The binder covers a mostly helical face of a plasmid stabilization system protein from Methanobacteriaceae, along with a neighbouring strand near the N-terminus. This surface mixes hydrophobic side chains with positively charged ones.

Target sequence: MINMELEFKHSALKQLKSYKKKNPIAYKIIREQLGEVVKNPEDIRYKKVKRYPKYKRARKGNYRICFKVVDNCIYIGRIENRSKAYN

The binder is a nanobody (VHH) of 119 residues, with the binding loops CDR1, CDR2 and CDR3.

Starting sequence: EVQLVESGGGLVQPGGSLRLSCAASGFNFPKSAMSWVRQAPGKGLEWVATILGNKSFIDYVDSVKGRFTISRDNAKKSLYLQMNSLRAEDTAVYYCAKTPFFSFDDDSRGQGTLVTVSS

The predicted pose of the binder on its target:
Amino acid sequence: MINMELEFKHSALKQLKSYKKKNPIAYKIIREQLGEVVKNPEDIRYKKVKRYPKYKRARKGNYRICFKVVDNCIYIGRIENRSKAYN
Amino acid sequence: EVQLVESGGGLVQPGGSLRLSCAASGFNFPKSAMSWVRQAPGKGLEWVATILGNKSFIDYVDSVKGRFTISRDNAKKSLYLQMNSLRAEDTAVYYCAKTPFFSFDDDSRGQGTLVTVSS
Repeated sequence: MINMELEFKHSALKQLKSYKKKNPIAYKIIREQLGEVVKNPEDIRYKKVKRYPKYKRARKGNYRICFKVVDNCIYIGRIENRSKAYN
Repeated sequence: EVQLVESGGGLVQPGGSLRLSCAASGFNFPKSAMSWVRQAPGKGLEWVATILGNKSFIDYVDSVKGRFTISRDNAKKSLYLQMNSLRAEDTAVYYCAKTPFFSFDDDSRGQGTLVTVSS
């Protein structure tokens, strides 16, 4: 992974800040996962998101990061909590 | 080619302050998330702080919160770490890194600047 930039959709950045403030354990998991995505965004294990096929999903524990790669930029679109995603 | 050059380290007494600088070139610095990491003698790398390119998000390791401030000047392609209330445990080689968090796979950091906190 070389020369990739990192940007957040505004709502995804709000999610990250909320986790940092309200759930530090989850935040540390998400932060580690973000590091892994930035290191190797083309990992074949990241699956496409059905409804938004330019996006891929990275998963660690109960948390998923939805991201895409556009013009040498990794764009973070959403952070999901699997245990809470369908309430 | 990505180049990162750290400076500003030195010997300081406990309670003192230092300001580290990192000069960056070879990449789109204003859009890149940047970090400081450090390595104490005989220890592994420890993440210290991260700042996004647009400065909208900053985070620190718990042990330095309230004492260290990360900042950047995108026009000068420079990253800074203001270190106040220094303690002996802050003694380390400090590295500037082109990664947002715990991604330390060796290739996107400079050669480091030594900070020694000792009476």

Residues are numbered sequentially along each chain, not by an antibody scheme. Each design adds a mutation to the best sequence so far, the incumbent, and is compared with it. All structures and effects on binding are computed rather than measured, so they may be mistaken.

## Design 1: F57Y

Q: What does adding a hydroxyl to F57 in CDR2 do?

A: F57Y underperforms in silico. The phenylalanine nestles among target residues L13, L16, K17, K20 and Y27, whereas the tyrosine variant cannot be placed reliably on the target. The hydroxyl may be hard to accommodate among these leucines and lysine stems.

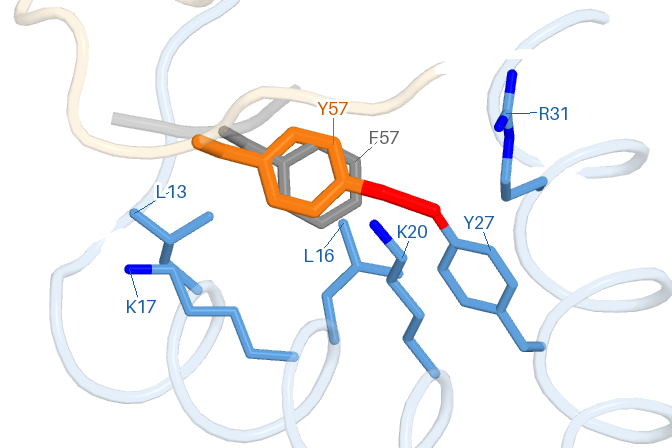
F57Y beside target L13, L16, K17, K20, Y27 and R31, with the old side chain gray, the new one orange and target residues blue. Each close-up shows one of several predicted models, with close polar atoms joined by dashes; the description keeps to bonds found in a majority of the models.

## Design 2: D59V

Q: Can valine stand in for D59 in CDR2?

A: D59V is predicted to be severely damaging. The aspartate forms salt bridges with target K20 and R31, and both hydrogen-bonds to and rests against target Y27. With valine, no dependable binding arrangement emerges, plausibly because those positive charges lose their partner.

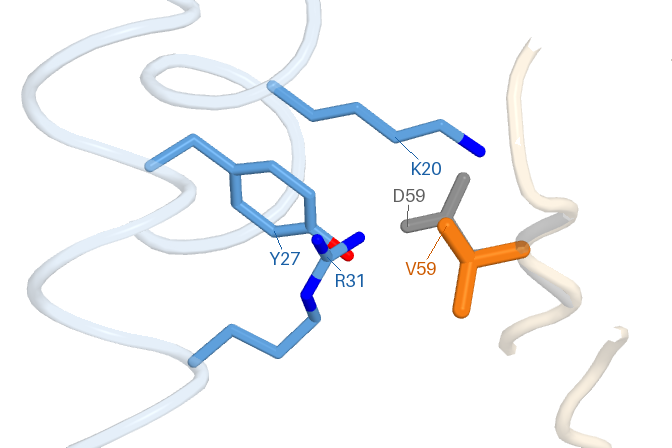
D59V, overlaid on the incumbent's pose, with target K20, Y27 and R31.

## Design 3: T99I

Q: What happens when T99 in CDR3 becomes isoleucine?

A: T99I is predicted to be tolerated, with essentially no change. Threonine has no consistent target contact. Isoleucine reaches target V38, and binder K98 now meets target N3, but these additions bring no evident benefit. The incumbent stays.

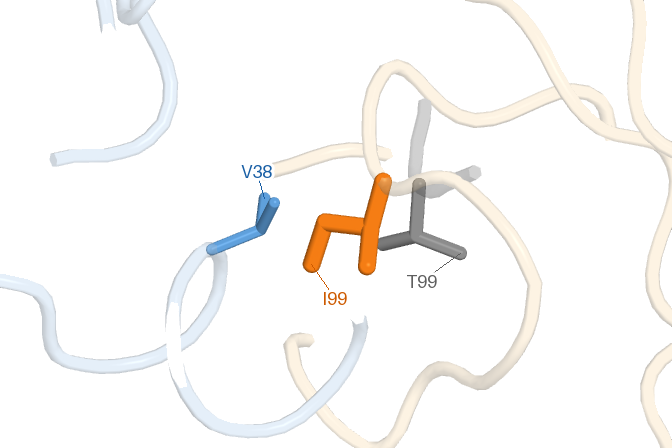
T99I with target V38.

## Design 4: F102T

Q: How does a small polar residue compare with F102 in CDR3?

A: F102T outperforms the incumbent in silico and is carried forward. Phenylalanine lies against target R31 and E32, while threonine sits against target G35, which binder S103 no longer touches. Binder K98 gains contact with target N3, and binder F104 with target K39. A compact residue may fit better where glycine leaves the helix surface open.

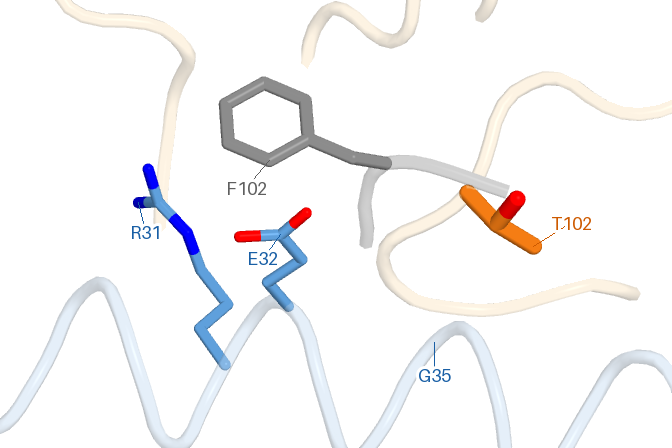
F102T with target R31, E32 and G35.

## Design 5: D59Y

Q: How does tyrosine fare at binder position 59?

A: Predicted affinity is far lower with D59Y. The binder's placement becomes uncertain, so no new contacts can be described. Tyrosine can form hydrogen bonds, but it is bulky and lacks the charge that pairs aspartate with target K20 and R31.

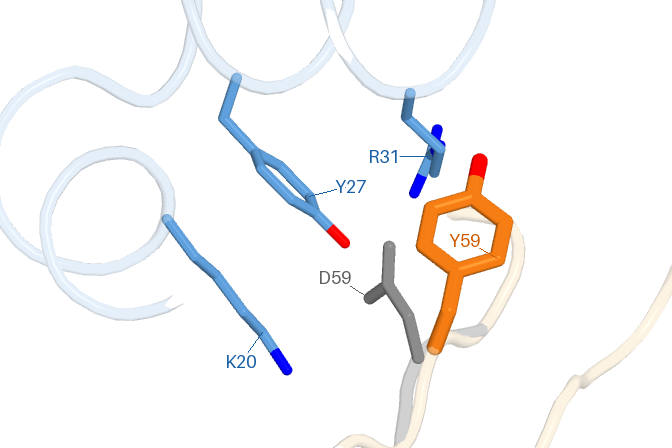
D59Y, overlaid on the incumbent's pose, with target K20, Y27 and R31.

## Design 6: D59Q

Q: What if glutamine replaces the binder's D59?

A: D59Q is predicted to destabilize the complex greatly, and it yields no trustworthy binding geometry. Hydrophobic, aromatic and neutral polar replacements all fare badly, which suggests that aspartate's negative charge beside target K20 and R31 is the important feature.

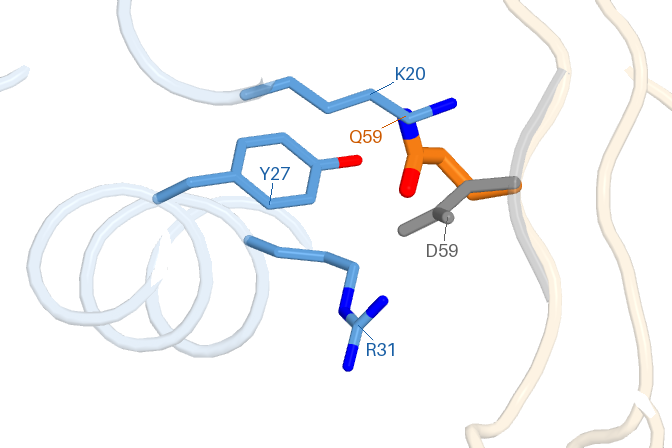
D59Q, overlaid on the incumbent's pose, with target K20, Y27 and R31.

## Design 7: D105N

Q: What follows from neutralizing D105 in CDR3 with asparagine?

A: D105N is predicted to be advantageous and joins the incumbent. Aspartate only grazes target M1, and asparagine has no persistent contact in this design. Elsewhere, binder Y60 gains a backbone hydrogen bond to target R31, and binder F101 reaches target L6. The benefit may be indirect, since contacts at position 105 do not explain it.

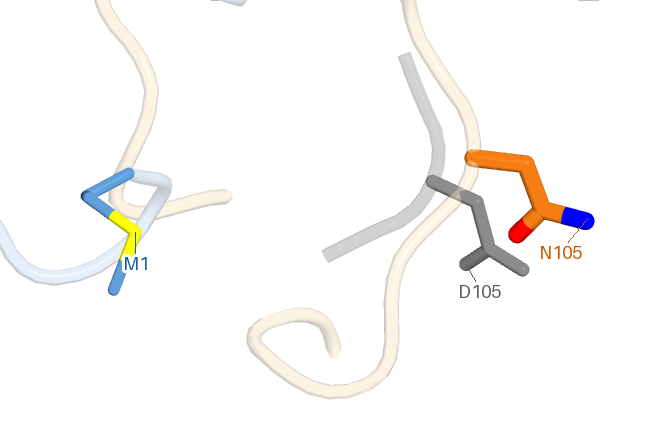
D105N with target M1.

## Design 8: L52V

Q: Does shortening L52 in CDR2 to valine matter?

A: L52V is inferior by the score. Both side chains touch target F8. Binder N28 and S108 gain hydrogen bonds to target E5 and N3, respectively, but binder Y60 loses its bond to target R31 and binder F101 leaves target L6. The shorter residue may shift how the binder sits.

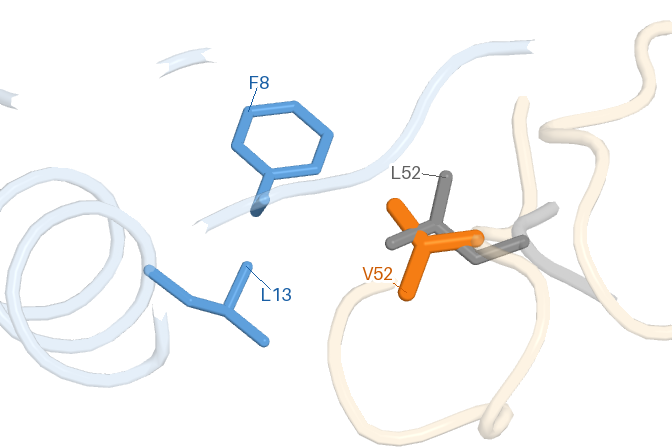
L52V with target F8 and L13.

## Design 9: F101Y

Q: How does the complex respond to tyrosine in place of F101 in CDR3?

A: F101Y underperforms by a wide margin in silico. Phenylalanine fits against target L6, R31 and L34, while the variant has no well-defined bound position. Burying a hydroxyl near these leucines probably costs water contacts or causes crowding.

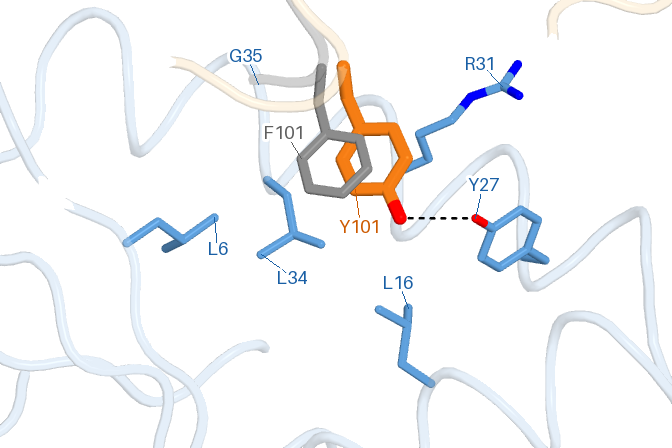
F101Y with target L6, L16, Y27, R31, L34 and G35.

## Design 10: S103T

Q: What does an extra methyl group on S103 in CDR3 do?

A: Predicted affinity is higher with S103T, and this design becomes the incumbent. Serine has no lasting contact, whereas threonine hydrogen-bonds to target K39. Binder T102 gains contact with target V38 and binder S108 bonds to target N3, although binder F104 leaves target K39. Threonine's branching may help orient its hydroxyl.

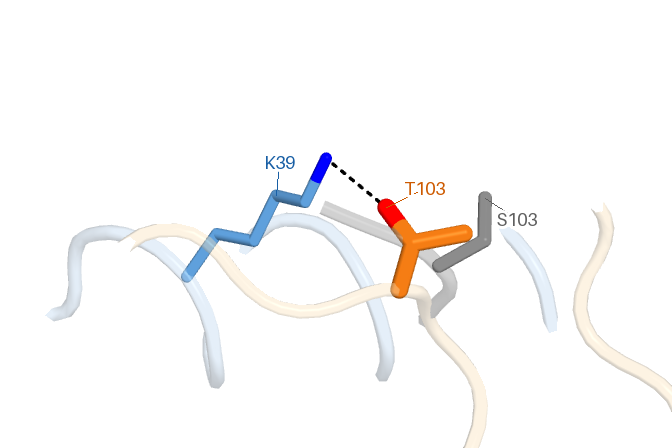
S103T with target K39.

## Design 11: F101N

Q: Can asparagine take the place of the binder's F101?

A: F101N is predicted to be highly damaging. Without the ring that meets target L6, R31 and L34, the model finds no convincing way to seat the binder. Together with F101Y, this suggests that the site needs both bulk and a nonpolar surface.

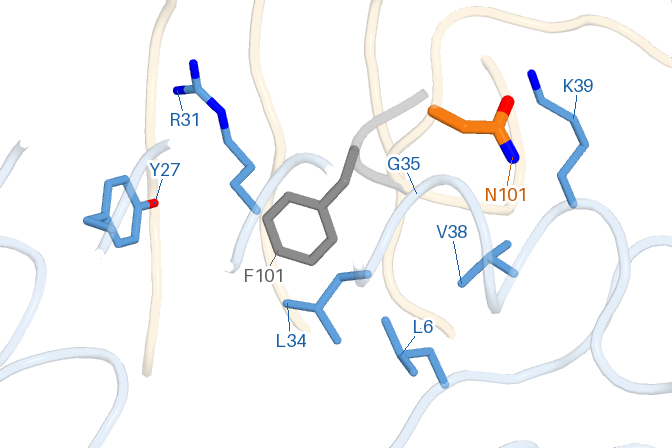
F101N with target L6, Y27, R31, L34, G35, V38 and K39.

## Design 12: I58W

Q: What comes of enlarging I58 in CDR2 to tryptophan?

A: By the score, I58W is inferior to the incumbent. Either residue makes a backbone hydrogen bond to target K20, and the large ring adds no target contact. The contacts leave the decline unexplained.

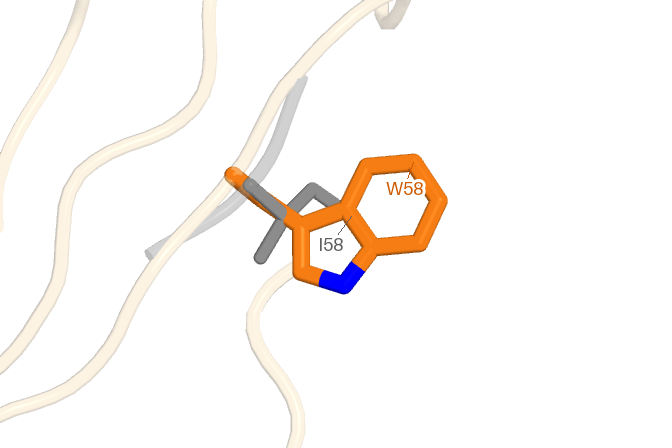
Close-up of I58W on the binder.

## Design 13: T103E

Q: How does a negative charge fare at binder position 103?

A: T103E is predicted to destabilize the complex strongly. Threonine's hydrogen bond to target K39 disappears, and glutamate finds no stable partner. A salt bridge with the lysine might seem likely, but the longer, more flexible side chain may be poorly placed to form one.

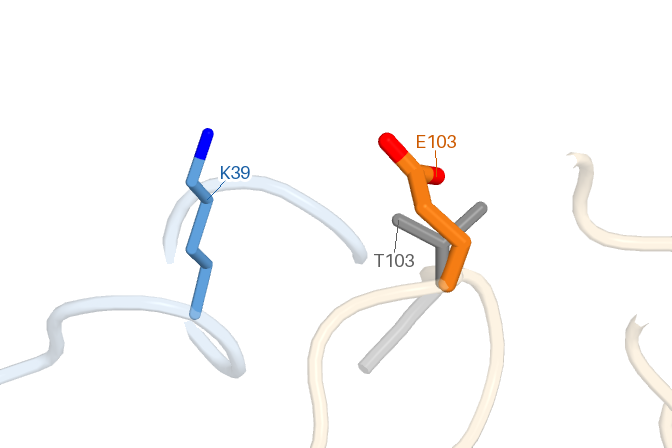
T103E with target K39.

## Design 14: P100G

Q: What happens when P100 in CDR3 becomes glycine?

A: With P100G, predicted affinity is much lower. Proline presses against target L6 and V38, while glycine merely brushes V38. Target E5 loses its hydrogen bond with binder S32 and its salt bridge with binder K98, and binder T102 leaves target G35. Proline probably supplies both hydrophobic surface and loop rigidity.

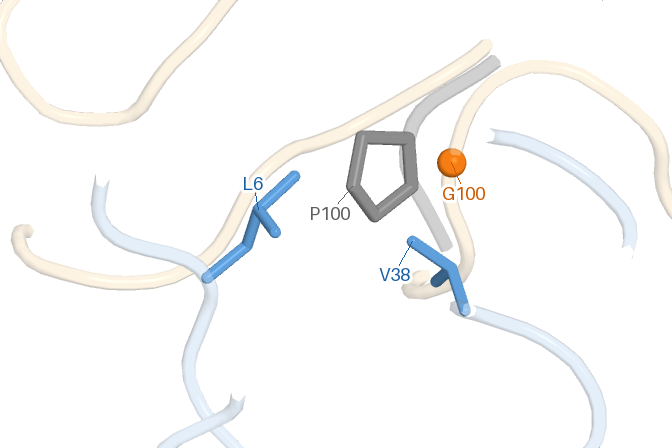
P100G with target L6 and V38.

## Design 15: T103I

Q: How does isoleucine, also branched, compare with the binder's T103?

A: T103I underperforms heavily in silico. Isoleucine cannot keep the hydrogen bond to target K39 and makes no regular contact. Target E5 trades binder S32 and K98 for N28 and K31, and binder Y60 loses its bond to target R31. Across the variants at 103, a hydroxyl combined with branching seems to matter.

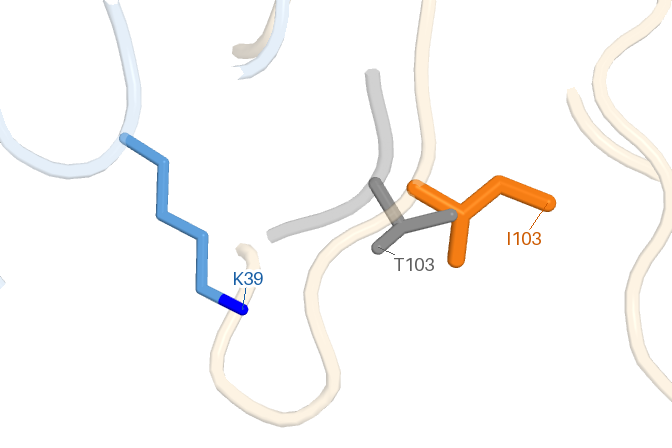
T103I with target K39.

## Design 16: T102F

Q: What does returning phenylalanine to binder position 102 do in the present loop?

A: T102F is far inferior by the score. Threonine lies along target G35, V38 and K39, whereas phenylalanine leans on target R31. Binder T103 meets target G35 but loses its hydrogen bond to K39, and binder Y60 loses its bond to target R31. As in design 4, the smaller residue appears to seat the loop better.

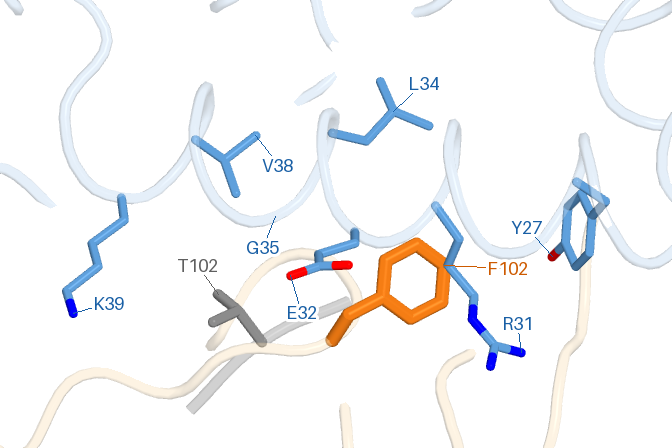
T102F with target Y27, R31, E32, L34, G35, V38 and K39.

## Design 17: D106Y

Q: What is the effect of swapping D106 in CDR3 for tyrosine?

A: D106Y is predicted to be very damaging. Aspartate only skims target M1, and tyrosine holds no sustained contact, yet binder T103 loses its hydrogen bond to target K39. A change in loop shape is possible, as the direct contacts do not account for so large an effect.

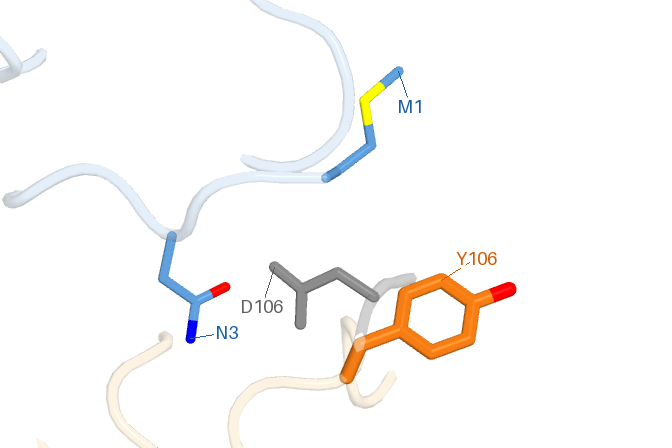
D106Y with target M1 and N3.

## Design 18: F57E

Q: How does glutamate fare in place of the binder's F57?

A: Predicted affinity is far lower for F57E. The ring contacts target L13, L16, K17, K20 and Y27, while the glutamate variant's binding mode is unresolved. Despite the nearby lysines, this patch seems to prefer a nonpolar ring, consistent with the milder loss for tyrosine.

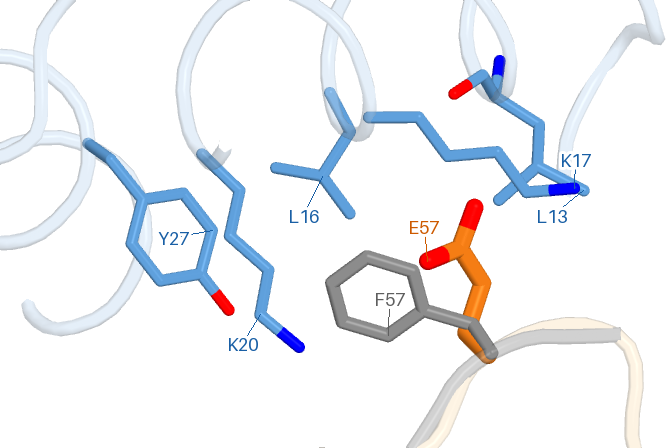
F57E, overlaid on the incumbent's pose, with target L13, L16, K17, K20 and Y27.

## What the predictions favor

The best overall is design 10, which carries F102T, D105N and S103T. It greatly outperforms the starting nanobody in silico, and its interface is modelled with moderate confidence.

Final sequence: EVQLVESGGGLVQPGGSLRLSCAASGFNFPKSAMSWVRQAPGKGLEWVATILGNKSFIDYVDSVKGRFTISRDNAKKSLYLQMNSLRAEDTAVYYCAKTPFTTFNDDSRGQGTLVTVSS

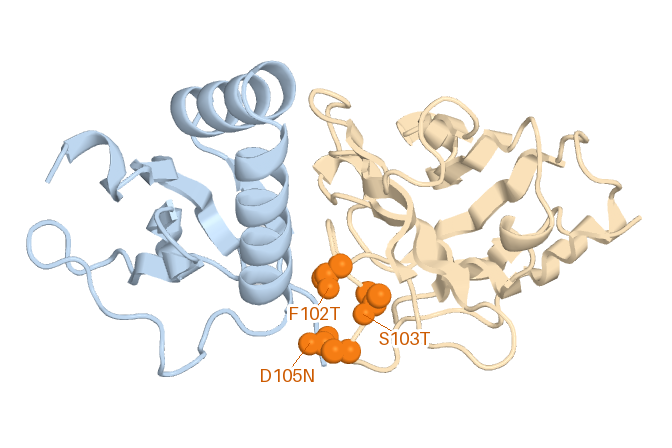
The whole final complex, with the target pale blue, the binder pale orange and the side chains that differ from the start as orange spheres.

In CDR2, the predictions favor phenylalanine at 57 against the target's L13, L16 and Y27, and aspartate at 59 to pair with its K20 and R31. Leucine is preferred to valine at binder position 52, and isoleucine to tryptophan at 58.

In CDR3, they favor a rigid proline at 100 and a nonpolar phenylalanine at 101, which together cover target L6, L34 and V38. A compact threonine at 102 suits the helix around target G35, and threonine at 103 offers a hydroxyl to target K39. Neutral asparagine is preferred to aspartate at 105, and in the final model it hydrogen-bonds to the backbone of target K39.

By these predictions, a binder should avoid polar groups at 57 and 101, loss of the charge at 59, glycine at 100, bulky rings at 102 and 106, and replacing the threonine at 103 with an acidic or purely hydrophobic side chain.